# Swapping side chains in a nanobody against thioredoxin

The target is thioredoxin: MVKIINNNEFINEVENKDGLVVVDFFATWCGPCKMLSPIYEALGNEMVEKANFLKVDIDQSIELAQKFEVSTVPTMLIFKDGKPVDRLIGFMPKENLKNKIESYM

The starting nanobody, numbered sequentially along its chain: EVQLVESGGRLVRTGGSLRLSCAASGFNFSSFSMGWFRQAPGKEREVVAAIFWSDGVTWHADFVKGRFTISRDNAKNTVYLQMNSLKPEDTAVYYCAAVMSHILRKSADDYYYWGQGTQVTVSS

Computed backbone of the complex, before any changes:
């Protein structure tokens, strides 16, 4: 189960973390987010040794959504060593997402 | 690894022109706004121009307005600074920098990635 984090957790879980972290910005009312969720959970389990997978609910963490200028959900940000390297907007198939994440390994 | 590599800096006479390039790798270039900064000896680094990722809108500082033009080529992962009507006070090390924002960031502390710089020297 991928952890949903808030503003307080973001510093330690993302900014102060070495390696790859993927953060899915979502909303509970978002259809495409619901379609992505099982793909995202499956990939997080498959890639547990390679990257950390996290989620942010944009309605509960408005400040994080504003900080990263998330205007469309789902939006996934890929962080490497605490800094962003990519922004993935919208739904995508599991293999496409996996290939994107692996390109930053 | 993320890299920004500036090139094109050289000695040029007052009134001359010069084009700087900054080649980027290791991140999704099209998702980042790019900026040019400059730093003269003994001075703080200052923003010269910026180009935003989402719509390609540009901004130029008043002290270079009408003389310098920032542009980008996403296919080549490169940002440019065309410098015309150069003055001795334009002498500085020029740095490119990257930030994931579509809002103008004037502070150097807001940028995630930096190049090592390229020297521009404008002689009388």
């Amino acid at each position: 189960m991928v952890k949903i984090i808030n503003n307080n957790e973001f510093i330690n879980e993302v900014e102060n973390k070495d390696g790859l972290v993927v953060v899915d910005f979502f909303a509970t009312w978002c259809g495409p987010c619901k379609m992505l969720s099982p793909i995202y959970e499956a990939l997080g389990n498959e890639m547990v040794e390679k990257a950390n997978f996290l989620k942010v609910d944009i309605d509960q963490s408005i400040e994080l959504a504003q900080k990263f200028e998330v205007s469309t959900v789902p939006t996934m940000l890929i962080f490497k060593d605490g800094k962003p390297v990519d922004r993935l907007i919208g739904f995508m198939p599991k293999e496409n997402l996996k290939n994107k994440i692996e390109s930053y390994m | 690894e993320v890299q920004l590599v500036e090139s094109g800096g050289r000695l040029v006479r007052t009134g001359g022109s010069l084009r700087l390039s900054c080649a980027a790798s290791g991140f999704n270039f099209s998702s980042f706004s790019m900026g040019w900064f400059r730093q003269a000896p003994g001075k703080e680094r200052e923003v010269v121009a910026a180009i935003f990722w989402s719509d390609g809108v540009t901004w130029h500082a008043d002290f270079v307005k009408g003389r310098f033009t920032i542009s980008r080529d996403n296919a080549k992962n490169t940002v440019y600074l065309q410098m015309n009507s150069l003055k001795p006070e334009d002498t500085a090390v020029y740095y490119c920098a990257a930030v994931m924002s579509h809002i103008l960031r004037k502070s150097a502390d807001d940028y995630y990635y930096w190049g090592q710089g390229t020297q521009v020297t404008v002689s009388s």

Every structure and outcome here is a model's prediction, plausible but not verified by measurement.

## G26L and R105K

Q: How does the starting nanobody fare with G26L in CDR1 and R105K in CDR3?

A: It ranks far worse, so the start remains the incumbent. Binder G26 only grazes target V85 and Y104, as binder R105 does target E69, yet the model cannot confidently place the candidate. Leucine may not fit where glycine does, but such light contacts do not explain the loss.

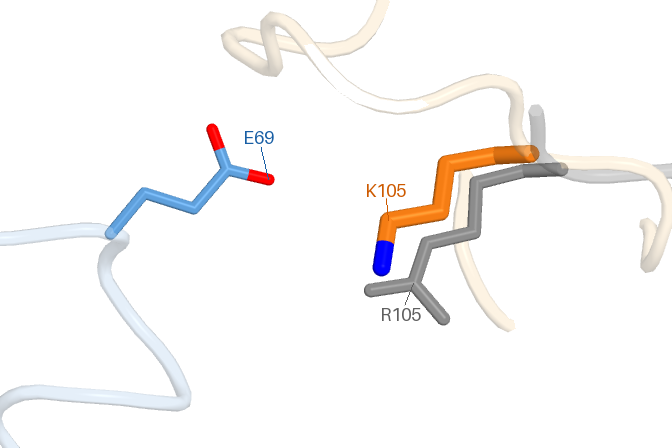
R105K beside target E69, with the old side chain in gray, the new one in orange and the target in blue. Here and below, any dashes link polar atoms that lie close in one sampled model; a bond that most other predictions lack is treated as absent in the text.

## Y112R and Y113R

Q: What happens when Y112R and Y113R put arginines into CDR3?

A: Predicted affinity falls sharply, and the incumbent stays. Binder Y112 rests on target P84 and makes a backbone hydrogen bond with K83, while binder Y113 lies against K83 and hydrogen-bonds to the P84 backbone. With arginines, no reliable binding mode emerges. Trading rings for positive charges beside a target lysine is a plausible cause.

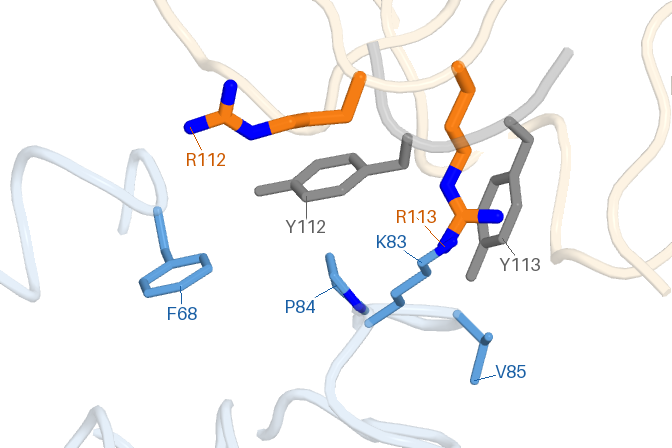
Y112R and Y113R with target F68, K83, P84 and V85.

## H102S

Q: What does H102S do in CDR3?

A: It is predicted to be helpful, and this candidate becomes the incumbent. The binder's histidine leans on E69, in a target loop, and makes a backbone hydrogen bond to it. Serine keeps that bond and replaces the packing with a side-chain hydrogen bond. Its small hydroxyl seems to suit the carboxylate better than the ring does.

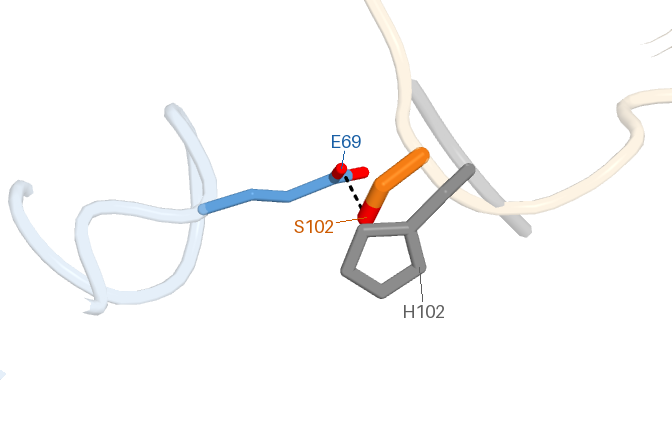
H102S next to target E69.

## F27Y and R105Y

Q: With S102 carried forward, how do F27Y in CDR1 and R105Y in CDR3 compare?

A: The candidate comes out far behind in the prediction and is dropped. In the incumbent, binder F27 sits against V85 on a target strand, and binder R105 now forms a salt bridge with target E69. The swaps add a hydroxyl near a hydrophobic contact and remove the bridge's positive charge. Either could explain why the modelled complex becomes uncertain.

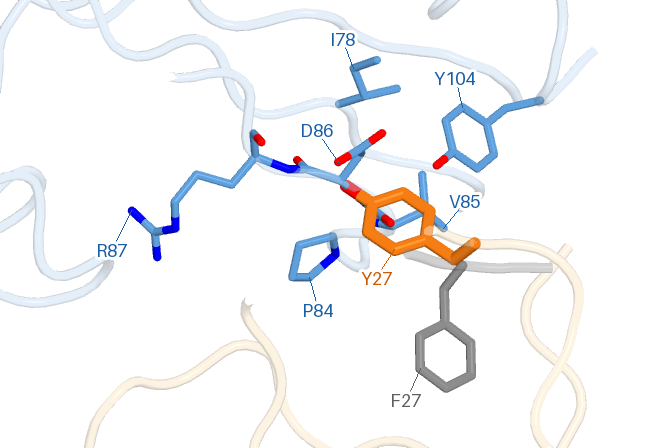
F27Y laid onto the earlier design's pose, near target I78, V85 and Y104.

## F32V and S101K

Q: Where do F32V in CDR1 and S101K in CDR3 leave the design?

A: It is predicted to bind much more weakly, and neither swap is kept. Binder F32 also touches target V85, while binder S101 hydrogen-bonds to target E69. The candidate has no dependable placement. Valine may be too short to replace the ring, and lysine too long for the serine's spot, despite a charge that complements E69.

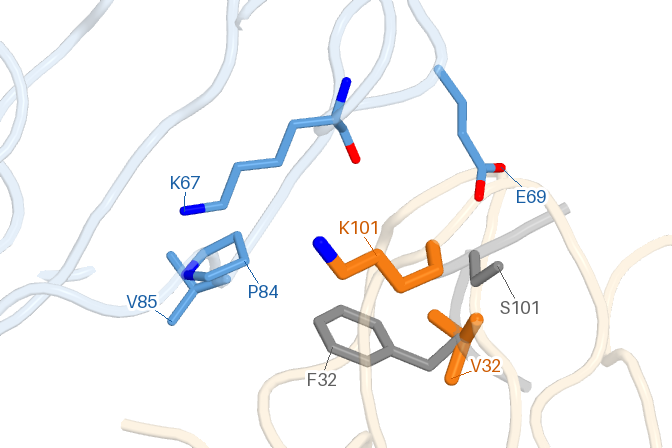
S101K and F32V overlaid on the earlier pose, with target K67, E69, P84 and V85.

## F52R and I103G

Q: What follows from F52R in CDR2 and I103G in CDR3?

A: Predicted affinity rises, and both swaps join the incumbent. Binder position 52 has no lasting target contact before or after, and position 103 only brushes target E69 either way.

The contacts shift elsewhere. Binder W53 now lies against target E69 and hydrogen-bonds to it, binder F32 reaches target P84, and binder S101 and S102 lose their hydrogen bonds to E69. A flexible glycine might let the loops settle differently, but neither swap can be credited alone.

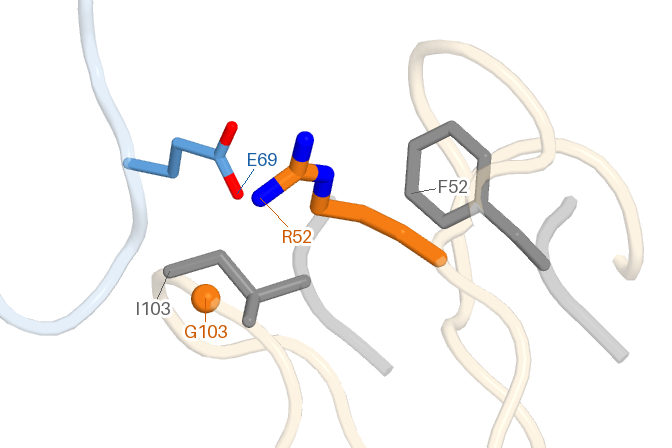
I103G and F52R, shown with target E69.

## N28D and Y113N

Q: How does this incumbent respond to N28D in CDR1 and Y113N in CDR3?

A: The pair is predicted to be very harmful and is set aside. Binder N28 pairs backbone to backbone with target V85, and both touches and hydrogen-bonds to target D86. Aspartate would put a negative charge beside that acid, while asparagine at binder position 113 removes the ring lying on target K83. The model finds no convincing arrangement.

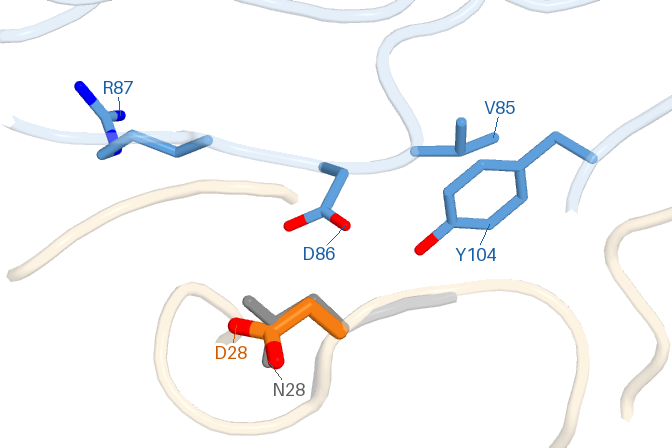
N28D among target V85, D86, R87 and Y104.

## S31E and S101E

Q: What comes of adding glutamates, with S31E in CDR1 and S101E in CDR3?

A: The candidate ranks far worse, so both serines stay. Binder S31 scarcely reaches target R87, and binder S101 now hydrogen-bonds to the backbone of target K67. After the swaps, E31 packs against R87 and E101 against K67, each forming a salt bridge.

These attractive-looking contacts do not explain the result. Perhaps stripping water from the new charges costs more than the bridges repay, or the target's nearby acids repel them.

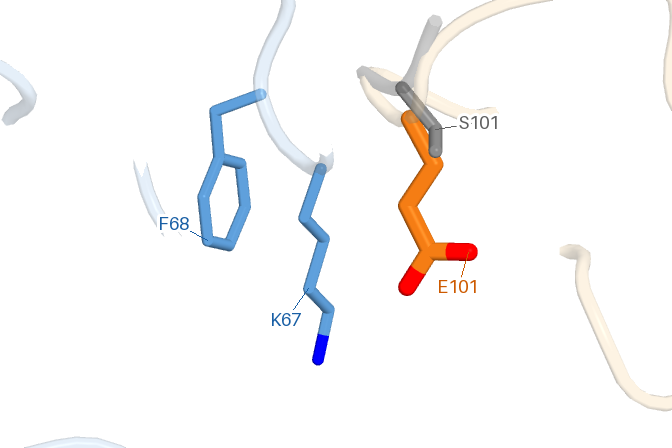
S101E with target K67 and F68.

## F32Y and Y112I

Q: How do F32Y in CDR1 and Y112I in CDR3 affect the prediction?

A: Predicted affinity falls steeply, leaving the incumbent unchanged. Binder F32 contacts target P84 and V85, while binder Y112 covers target K83 and P84 and keeps its backbone hydrogen bond to K83. The candidate cannot be positioned reliably. The added hydroxyl may be awkward to bury, or branched isoleucine may be a poor substitute for a flat ring.

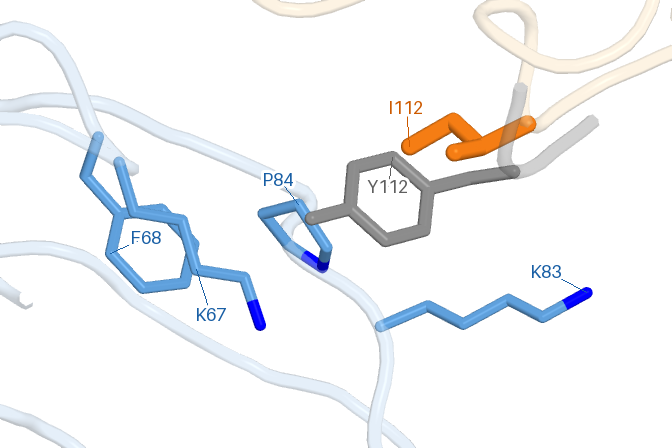
Y112I near target K67, F68, K83 and P84.

## S101R and Y113N

Q: What if CDR3 takes S101R and Y113N together?

A: The candidate is predicted to bind far more weakly and is discarded. Arginine replaces the small binder serine bonded to the backbone of target K67, bringing bulk and positive charge near a lysine. Asparagine again removes the binder ring on target K83. With no trustworthy complex to inspect, the blame cannot be divided.

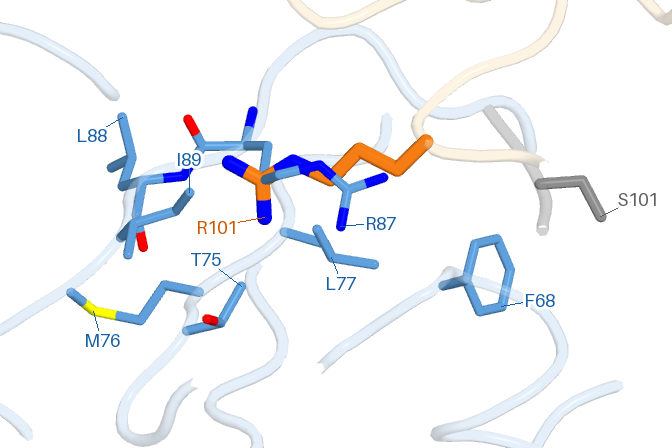
S101R set onto the earlier pose, with target residues including F68, L77, R87 and I89.

## N28R and Y113D

Q: How does the binder do with the charged swaps N28R and Y113D?

A: It comes out well behind in the prediction, and the incumbent holds. The model no longer settles on a binding mode. Arginine may be too long to reproduce binder N28's fit against target D86. Aspartate, though opposite in charge to target K83, probably lacks the surface and reach that let binder Y113 cover that lysine and bond to the P84 backbone.

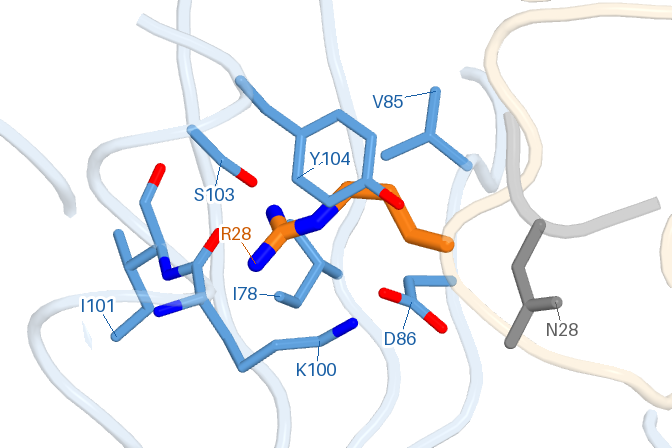
N28R superimposed on the earlier pose, with target residues including V85, D86 and Y104.

## N28Y and Y113Q

Q: What about neutral side chains at those positions, N28Y and Y113Q?

A: These are also predicted to be strongly harmful and are not kept. Tyrosine may crowd the place where binder N28 meets target V85 and D86, and glutamine offers no ring for target K83. Placement is again uncertain, so added charge cannot be the whole story. Every swap at binder position 113 has come with a partner, leaving its own share unresolved.

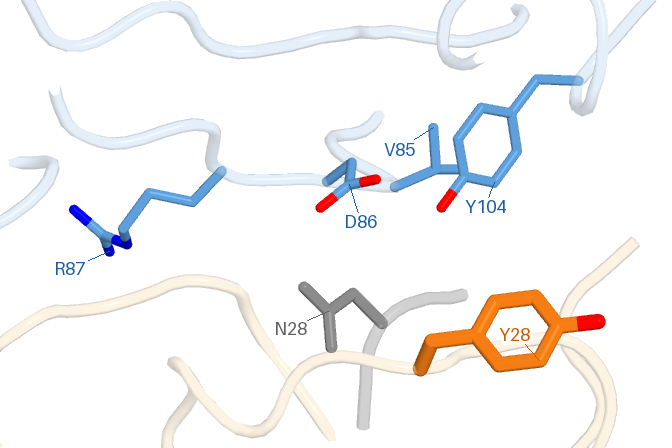
N28Y laid over the earlier pose, beside target V85, D86, R87 and Y104.

## S31Y and M100F

Q: What is the effect of S31Y in CDR1 and M100F in CDR3?

A: The candidate is predicted to bind more tightly and becomes the incumbent. Where binder S31 only skims target R87, Y31 lies against R87 and I89. Binder F100 meets the same target residues as the outgoing methionine: F68, L77, P84, D86 and R87. The rings plausibly cover this partly hydrophobic surface more fully, though their separate contributions are unknown.

Meanwhile, binder S101 and S102 regain their hydrogen bonds to target E69, binder W53 lets go of it, and binder F32 loses touch with target P84.

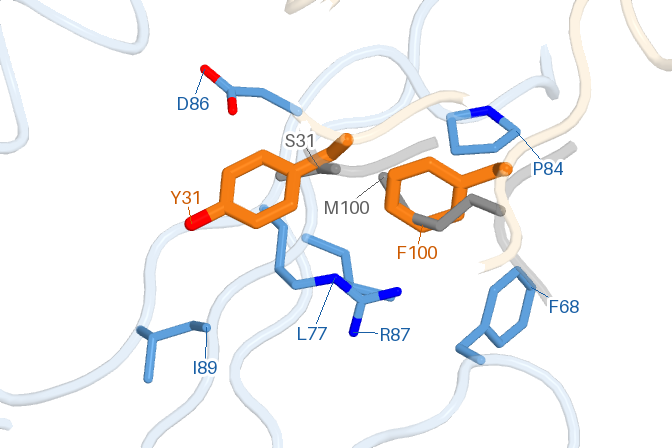
M100F and S31Y with target F68, L77, P84, D86, R87 and I89.

## F32Y and F100V

Q: Starting from that design, how do F32Y and F100V perform?

A: The candidate ranks much worse, and both phenylalanines remain. Binder F32 rests on target V85, and binder F100 occupies the patch around target F68 and L77. The swaps leave no well-defined complex. Valine probably underfills the patch, although F32Y, which has now appeared in two losing pairs, may also contribute.

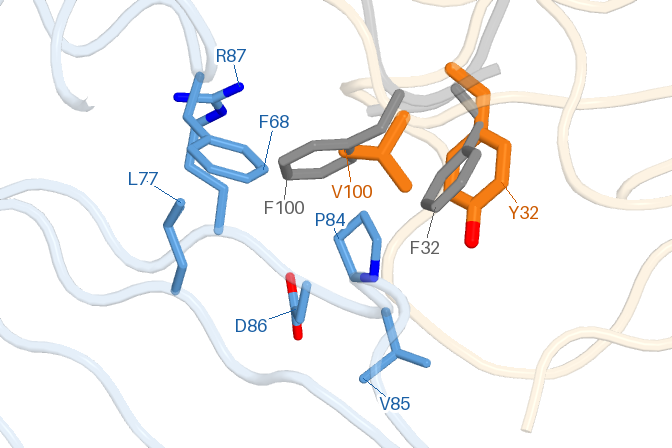
F100V and F32Y mapped onto the earlier pose, near target F68, L77, P84 and V85.

## F27Y

Q: What does F27Y do on its own?

A: Predicted affinity falls a long way, so F27 stays. The binder's phenylalanine sits against target V85, and merely adding a hydroxyl costs the model its confidence in the complex. This suggests a snug, nonpolar site with no room or partner for that group. The swap could also account for the earlier loss alongside R105Y, without showing that R105Y is harmless.

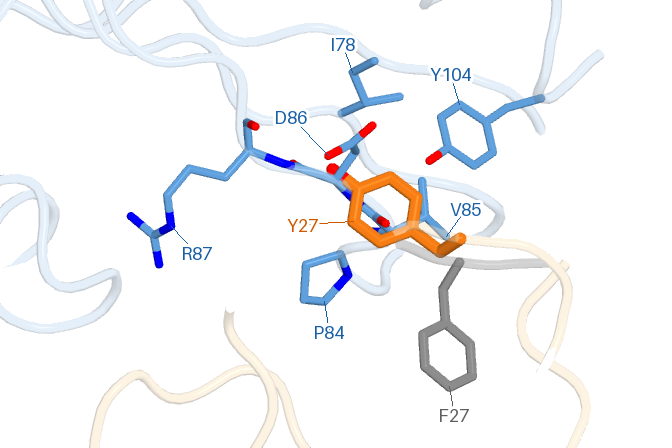
F27Y placed on the earlier pose, with target I78, P84, V85, D86, R87 and Y104.

## F100V and S102I

Q: How do F100V and S102I in CDR3 measure against the incumbent?

A: They are predicted to be very harmful, and neither is adopted. Valine shrinks the binder side chain spanning target F68, L77 and P84, while isoleucine removes the binder hydroxyl bonded to target E69. No credible placement results. Both candidates carrying F100V lose heavily, which fits a need for bulk there without isolating it.

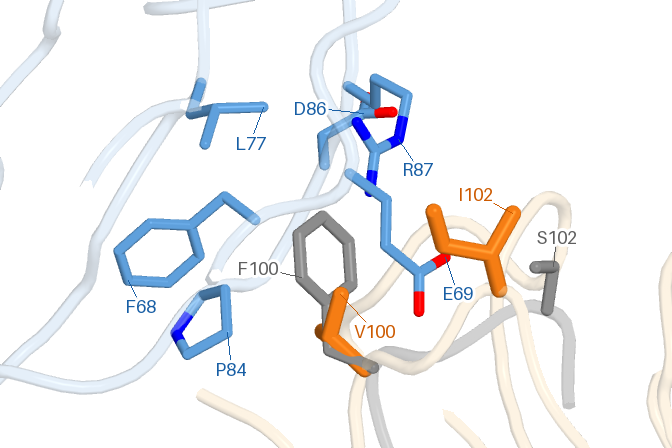
F100V and S102I overlaid on the earlier pose, near target F68, E69, L77 and P84.

## The design with S31Y, F52R, M100F, H102S and I103G

The best design overall carries these five swaps, ranks far better than the start and has a confidently predicted interface.

Its sequence: EVQLVESGGRLVRTGGSLRLSCAASGFNFSYFSMGWFRQAPGKEREVVAAIRWSDGVTWHADFVKGRFTISRDNAKNTVYLQMNSLKPEDTAVYYCAAVFSSGLRKSADDYYYWGQGTQVTVSS

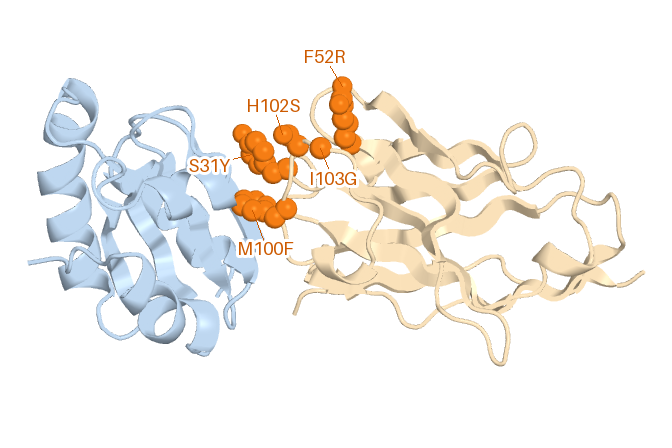
The whole final complex, with the target in pale blue, the binder in pale orange and side chains that differ from the start as orange spheres.

## What thioredoxin wants from a binder

The predictions favor aromatic cover along the target strand residues from K83 to I89. That means phenylalanines at binder positions 27 and 32 against V85, tyrosine at 31 over R87 and I89, and tyrosines at 112 and 113 on K83 and P84. Binder position 100 suits a large hydrophobic side chain that also reaches target F68 and L77.

They also favor compact polar partners for the target's acids. Binder N28 bonds to target D86 and the V85 backbone, while binder S101 and S102 hydrogen-bond to target E69, supported by a salt bridge from binder R105.

The clearest swap to avoid is F27Y. On the less direct evidence of paired swaps, the predictions also disfavor valine at binder position 100, valine or tyrosine at 32, replacing N28, removing the rings at 112 and 113, and putting charges at 31 or 101, even where a salt bridge appears in the model.